# Side-chain replacements in a minibinder against a testis-expressed protein 13 domain

The binder covered a largely helical surface of a Boreoeutherian protein containing the testis-expressed protein 13 A-D N-terminal domain. The site combined nonpolar side chains, charged edges and an adjoining loop, and the 63-residue minibinder met it with its first and third helices.

Target sequence: VNFNDPSCGFYQREVVDFINQKIYGNRVSSDFYVMHMNKSWYDVEKKLRDIITDPAISGTIKESCAFSTLALAVRFGKKQKQEEREKVKKLQDQLDEQKLFTNVLIGMVNRLRDVQNGEREKAQFELQQRLAVLHKVEEERDLLRNELLKVLNSQFQEKEGTKEEEKGKQTQTLGIPAYILSPTNRSRS

Starting binder sequence: MSEEEALLEFILAILEFIMKAFSGEIDEEALRKAEKAASQLNGSPSEVLKIFYDILKEMEEED

Here is the predicted structure of the unmutated complex.
Amino acid sequence: VNFNDPSCGFYQREVVDFINQKIYGNRVSSDFYVMHMNKSWYDVEKKLRDIITDPAISGTIKESCAFSTLALAVRFGKKQKQEEREKVKKLQDQLDEQKLFTNVLIGMVNRLRDVQNGEREKAQFELQQRLAVLHKVEEERDLLRNELLKVLNSQFQEKEGTKEEEKGKQTQTLGIPAYILSPTNRSRS
Amino acid sequence: MSEEEALLEFILAILEFIMKAFSGEIDEEALRKAEKAASQLNGSPSEVLKIFYDILKEMEEED
Repeated sequence: VNFNDPSCGFYQREVVDFINQKIYGNRVSSDFYVMHMNKSWYDVEKKLRDIITDPAISGTIKESCAFSTLALAVRFGKKQKQEEREKVKKLQDQLDEQKLFTNVLIGMVNRLRDVQNGEREKAQFELQQRLAVLHKVEEERDLLRNELLKVLNSQFQEKEGTKEEEKGKQTQTLGIPAYILSPTNRSRS
Repeated sequence: MSEEEALLEFILAILEFIMKAFSGEIDEEALRKAEKAASQLNGSPSEVLKIFYDILKEMEEED
């Protein structure tokens, strides 16, 4: 048993020294310890059981092999705990990575929603501005049409009220195109 | 009971305790057997008690 081995599992050098005296005090227990360091616990337990139940084996050898098994059991327990800790760490790291990725995705979705809403608001504002311009142009058109109709009505009233002979230099109305003077636009509603 | 038999009984009881601990069980009966076997040792009680202490400390460390 190596006290400085991370898988040792014993905390006192005196304990390790005592166990090593028992294990290396004969070749049966020292060979048992060395041969089973990398074997399964099932193999170790079975071997110890075969030794303990064999009436031909001395009590001293049974004792020494029990110490070999003790050192192996503590070693296997320590390794099992280390493996479980490594598994938990791996799973925690994977969870943390997924949480980080999820948070990034949420942030991207929120930014895309903000951009989309901003674009929607811009489009609505531009539409309202274009409608306002259209309304102004329609008002100007209506004003000009009404002014034209007033001019035409005044000319018709002038012709009815005036009986002057038109022997010459009458009016400049002849310069106005006939389609402008047409009353067809009088759809008064 | 001879001292060799008591030491063997102690180690076997500790092994029973450790084997149950592999599955997450605390076998208090195995601990009582180990304590009883340790009390029957006249020649080396301090070494056995130190082993007992280290096993218990290992079971409590860093779960």

Nothing was measured: all structures were modelled, and every effect on binding was a computational judgement of the modelled interface. Each variant was made from, and compared with, the current lead, initially the starting binder. Replacement positions refer to the binder.

## K to R at position 50

Replacing K with R at position 50 lowered predicted affinity. In the third helix, K50 had rested against target Q12 and formed a backbone hydrogen bond with it. The variant could not be placed reliably, so the cost of the bulkier charged group could not be traced to a contact. K50 was retained.

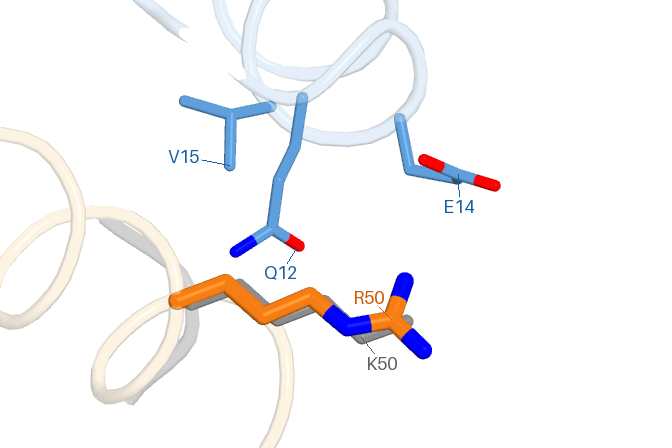
K to R at position 50 near target Q12, E14 and V15, with the old side chain gray, the new one orange and target residues blue. Dashes in these pictures mark polar contacts in a single prediction; only those that persist from model to model count as bonds in the text.

## L to I at position 8 and E to S at position 62

With L to I at position 8 and E to S at position 62, predicted affinity rose. In the first helix, L8 had contacted target K62, whereas I8 also reached E63. At the end of the third helix, E62 had only grazed target R85, while S62 lay against K81. Binder E4 also gained contact with target G59. Either replacement could have helped, and both entered the current lead.

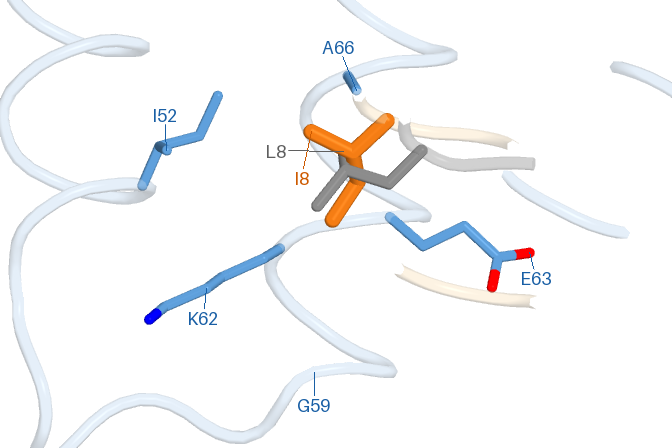
L to I at position 8 beside target G59, K62, E63 and A66.

## I to A at position 11

The variant with I to A at position 11 was predicted to bind far worse and was discarded. Binder I11 had filled a nonpolar patch formed by target A66, F67 and L70. No dependable binding arrangement emerged with alanine, probably because a methyl group was too small to cover that patch.

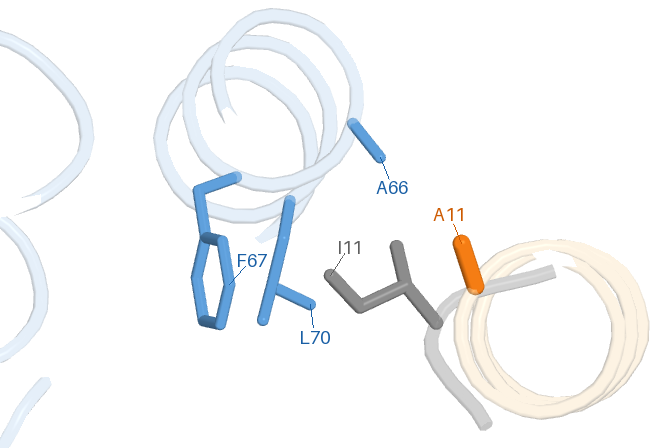
I to A at position 11, laid onto the earlier pose beside target A66, F67 and L70.

## L to I at position 15 and M to I at position 19

Predicted affinity fell with L to I at position 15 and M to I at position 19. In the first helix, I15 kept leucine's contacts with target T69 and L70 and added W41, while I19 touched W41 as methionine had. Binder I14 also reached target L70. These contacts did not explain the decline, and the pair was dropped.

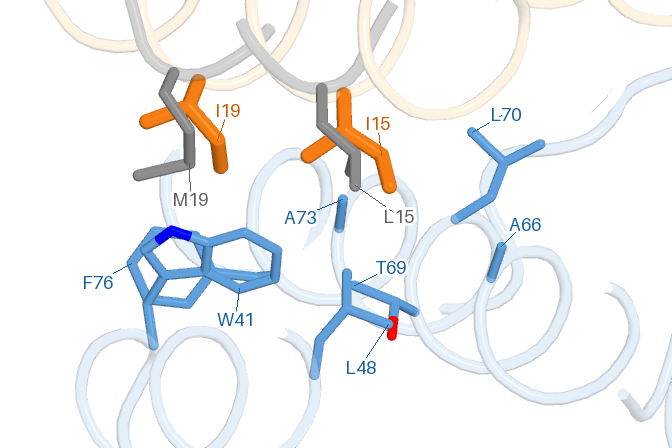
L to I at position 15 and M to I at position 19 near target W41, T69, L70 and A73.

## K to Y at position 50 and D to Y at position 54

Combining K to Y at position 50 with D to Y at position 54 sharply reduced predicted affinity. In the current lead, K50 contacted target Q12 and formed a salt bridge with E14. Binder D54 nestled against target F10, Y11 and Q12, hydrogen bonding to the backbone of Y11 and Q12 and to the Q12 side chain. The variant's placement was uncertain, plausibly because uncharged rings could not reproduce this polar network. Neither replacement was kept.

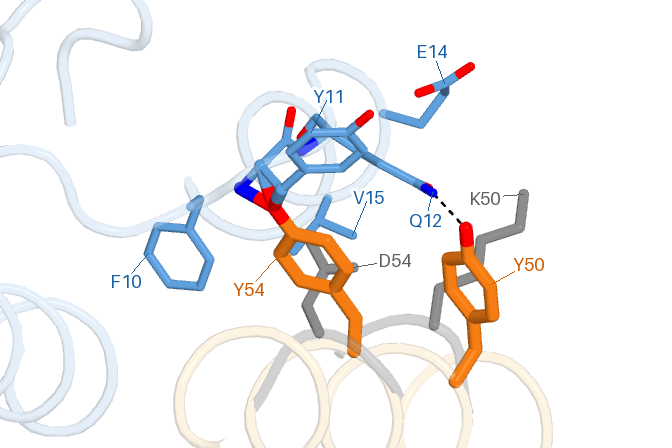
K to Y at position 50 and D to Y at position 54 beside target Y11, Q12 and E14.

## I to H at position 8 and D to N at position 54

The binder was predicted to bind much worse with I to H at position 8 and D to N at position 54. Histidine put a polar ring where I8 had met target K62 and E63. Asparagine preserved the size of D54 but removed its charge, which probably suited the target loop's backbone NH groups. No reliable complex resulted, and the effects could not be separated. The current lead stood.

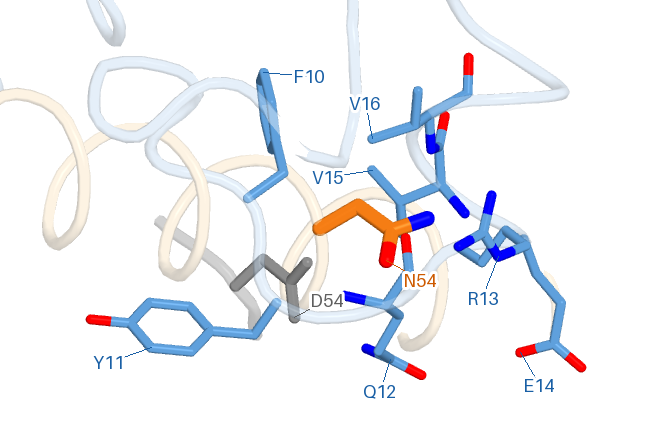
D to N at position 54, laid onto the earlier pose beside target F10, Y11 and Q12.

## K to Y at position 50 and D to N at position 54

Pairing K to Y at position 50 with D to N at position 54 produced a large fall in predicted affinity. The pair removed both the positive charge facing target E14 and the carboxylate facing Y11 and Q12, and the binding geometry was unresolved. Even an aspartate-sized residue at 54 did not make up for tyrosine at 50, although neither effect was isolated. The pair was set aside.

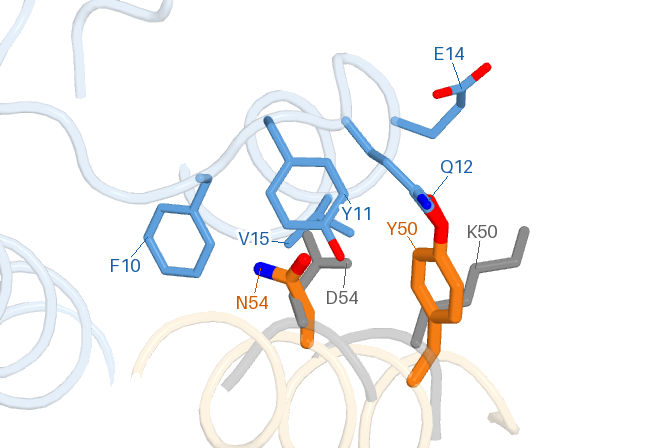
K to Y at position 50 and D to N at position 54 near target Y11, Q12 and E14.

## I to V at position 18 and F to I at position 22

Predicted affinity dropped steeply after I to V at position 18 and F to I at position 22. Late in the first helix, I18 had covered target A73, and F22 had lain against F76 and G77. Alanine and glycine leave room on a helix surface, which the smaller replacements may have failed to fill. The variant had no trustworthy placement and was not pursued.

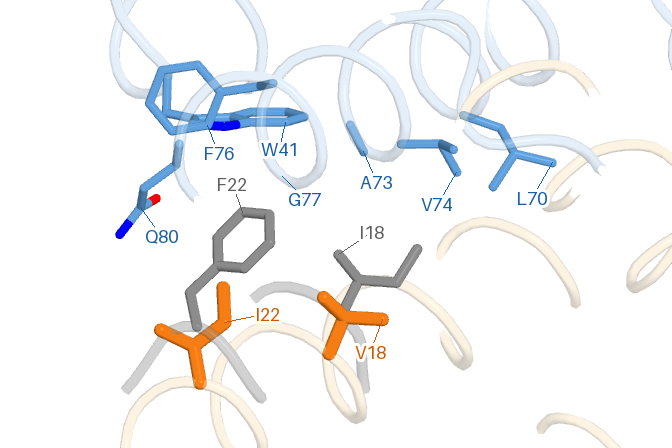
I to V at position 18 and F to I at position 22, laid onto the earlier pose near target A73, F76 and G77.

## D to Q at position 54

On its own, D to Q at position 54 left the binder predicted to bind far worse. The hydrogen bonds of D54 to target Y11 and Q12 gave way to an ill-defined complex. Glutamine is longer and neutral, so this result, like the paired tyrosine and asparagine replacements, suggested that the loop favored a short carboxylate. D54 stayed.

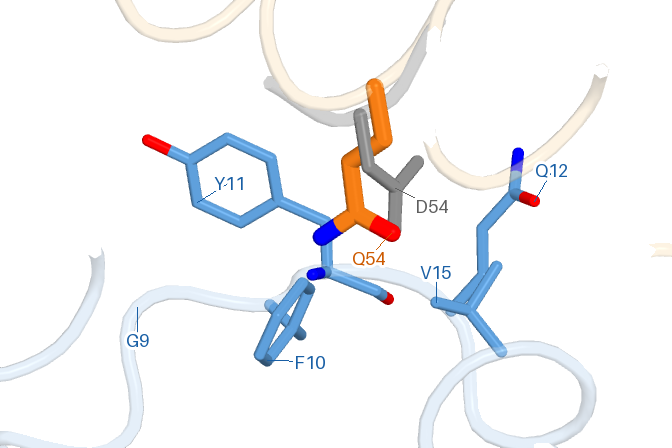
D to Q at position 54 beside target F10, Y11 and Q12.

## L to V at position 15 and I to F at position 18

A large loss of predicted affinity followed L to V at position 15 and I to F at position 18. Valine may have fallen short of leucine's partners, target T69 and L70, or phenylalanine may have crowded target A73, where isoleucine had fitted. Without a reliable arrangement, these explanations could not be distinguished. Both replacements were discarded.

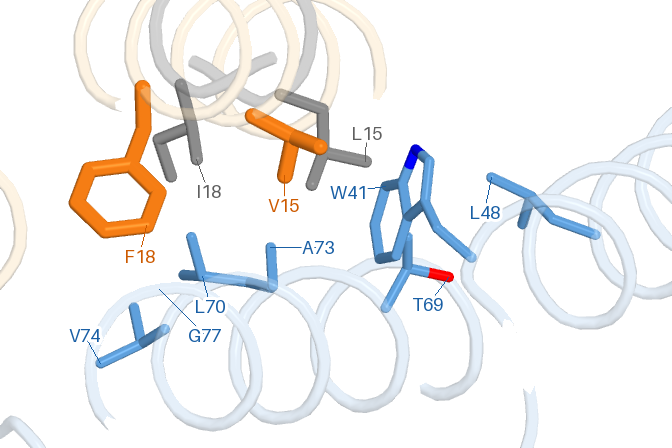
L to V at position 15 and I to F at position 18 near target T69, L70 and A73.

## K to R at position 50 and E to S at position 58

With K to R at position 50 and E to S at position 58, the binder was predicted to bind worse. R50 still touched target Q12 but lacked lysine's hydrogen bond and its salt bridge to E14. In the same helix, E58 had hydrogen bonded to target Y11 and paired with K78, whereas S58 only brushed G9, Y11 and K81. New contacts from binder I55 to target L70 and binder E61 to target K78 apparently did not compensate. The current lead was unchanged.

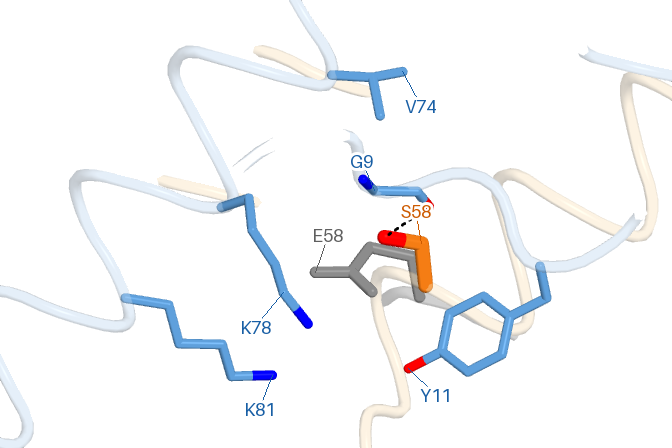
E to S at position 58 near target G9, Y11, K78 and K81.

## E to I at position 47

The replacement of E with I at position 47 raised predicted affinity. Early in the third helix, E47 had touched only target F18, while I47 contacted E14, V15 and F18. A nonpolar side chain probably suited V15 and F18 better and removed a negative charge near E14. Elsewhere, binder F22, K50 and I55 gained packing with target K81, E14 and L70, respectively, and binder I11 lost L70. This variant became the current lead.

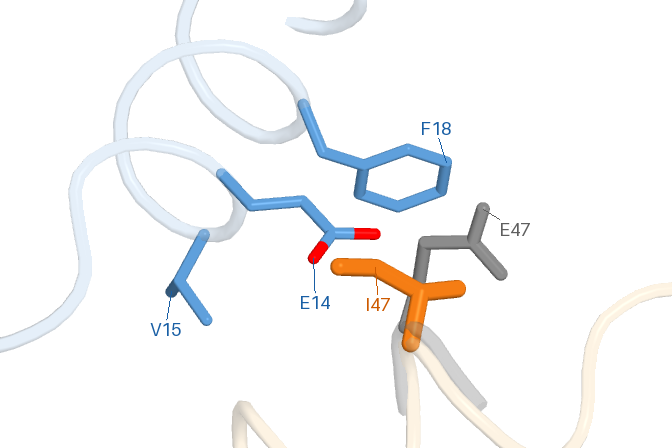
E to I at position 47 beside target E14, V15 and F18.

## I to Y at position 8 and I to Q at position 55

Predicted affinity fell heavily with I to Y at position 8 and I to Q at position 55. Tyrosine may have been too bulky for the site of I8 against target K62 and E63, while glutamine put a polar group where third-helix I55 had met target L70. The complex was too uncertain to implicate either, and both isoleucines were retained.

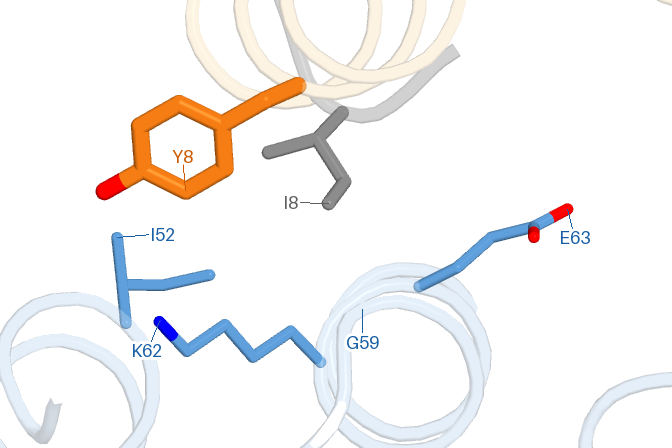
I to Y at position 8, laid onto the earlier pose near target G59, K62 and E63.

## E to T at position 4 and D to N at position 63

The variant carrying E to T at position 4 and D to N at position 63 was predicted to bind better. Early in the first helix, E4 had hydrogen bonded to target T60 but sat near the like charge of E63. T4 kept contact with target G59 and instead touched and hydrogen bonded to E63. The binder's terminal residue 63 remained marginal, skimming target K81 in place of R85. Binder I55 shifted from target L70 to F10, F22 gained a backbone hydrogen bond to target K81, and E61 and S62 lost contacts. Relief of repulsion at position 4 was a plausible but unisolated cause, and both replacements were carried forward.

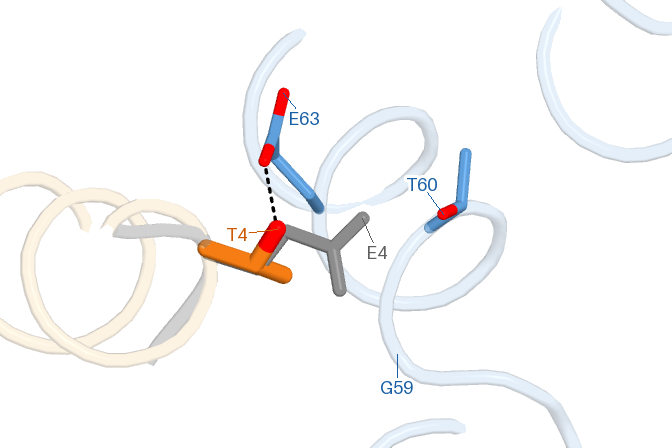
E to T at position 4 beside target G59, T60 and E63.

## K to R at position 50 and E to A at position 58

Introducing K to R at position 50 with E to A at position 58 lowered predicted affinity. This time R50 maintained polar contacts with target Q12 and E14. A58 touched target G9 and Y11 but lacked glutamate's hydrogen bond to Y11 and salt bridge to K78, although binder E61 now bonded to Y11. Those losses may have mattered, but arginine alone had also been unfavorable. Neither replacement was adopted.

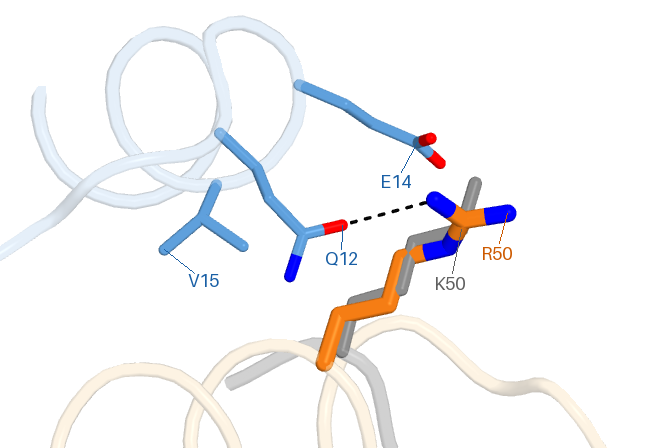
K to R at position 50 near target Q12, E14 and V15.

## I to L at position 11 and L to I at position 15

Predicted affinity rose with I to L at position 11 and L to I at position 15. L11 preserved the contacts with target A66 and F67, and I15 again added W41 to T69 and L70. Binder L7 gained target F67, while the hydrogen bonds from T4 and F22 disappeared. Because I15 had earlier accompanied a decline, its value may have depended on its neighbors, or the other replacement in each pair may have decided the outcome. Both entered the current lead.

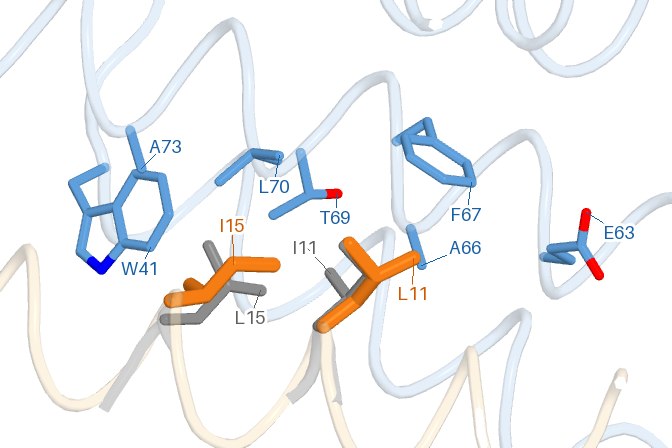
I to L at position 11 and L to I at position 15 near target W41, A66, F67, T69 and L70.

## I to A at position 8

With I to A at position 8, the binder was predicted to bind far worse. I8 had lain against target K62 and E63, whereas A8 made no persistent target contact. Isoleucine probably covered the hydrocarbon portions of these charged residues, which alanine could not reach. I8 was kept.

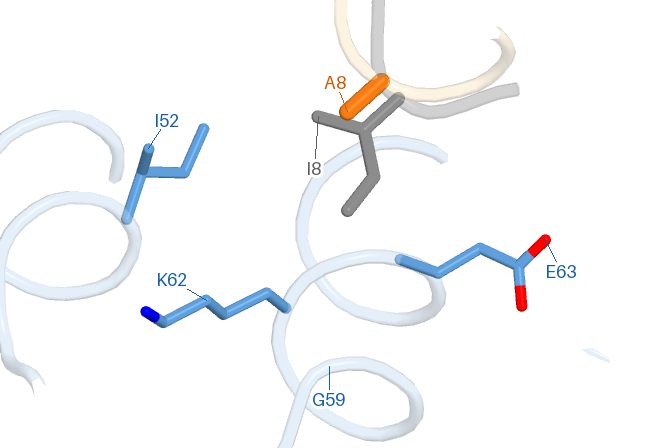
I to A at position 8 near target G59, K62 and E63.

## The final design and the target's preferences

The best design carried T4, I8, L11, I15, I47, S62 and N63. It was predicted to bind far better than the starting binder, with a confidently modelled interface.

Final binder sequence: MSETEALIEFLLAIIEFIMKAFSGEIDEEALRKAEKAASQLNGSPSIVLKIFYDILKEMEESN

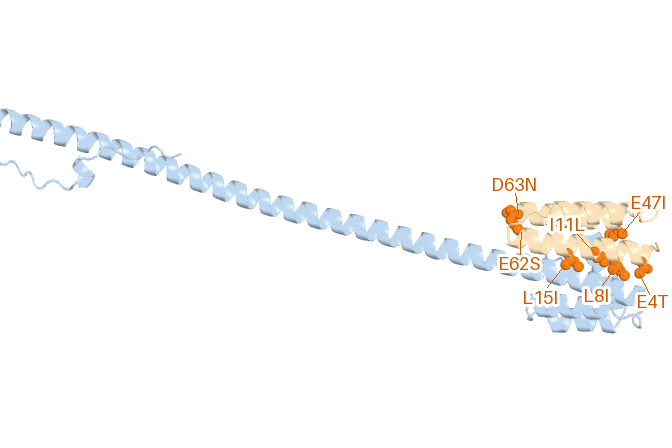
The final complex, with the target pale blue, the binder pale orange and side chains differing from the start as orange spheres.

Along the binder's first helix, the predictions favored medium-sized aliphatic residues: I8 against target K62 and E63, L11 against A66 and F67, and I15 against W41, T69 and L70. Binder I18, M19 and F22 continued this strip across target W41, A73 and G77. Neutral threonine was favored at position 4, near target E63, though only as part of a pair.

Along the third helix, the predictions favored nonpolar I47 beside I51 over target V15 and F18, and retention of I55 near target F10. They also favored keeping the charged partners of the target loop and its neighbors: K50 for Q12 and E14, D54 for Y11 and Q12, and E58 for Y11 and K78. The clearest changes to avoid were alanine at 8 or 11, glutamine at 54 and arginine at 50, each unfavorable alone. Paired replacements also argued, less directly, against rings at 8, any other loss of D54, resizing 18 or shrinking 22, and shortening E58.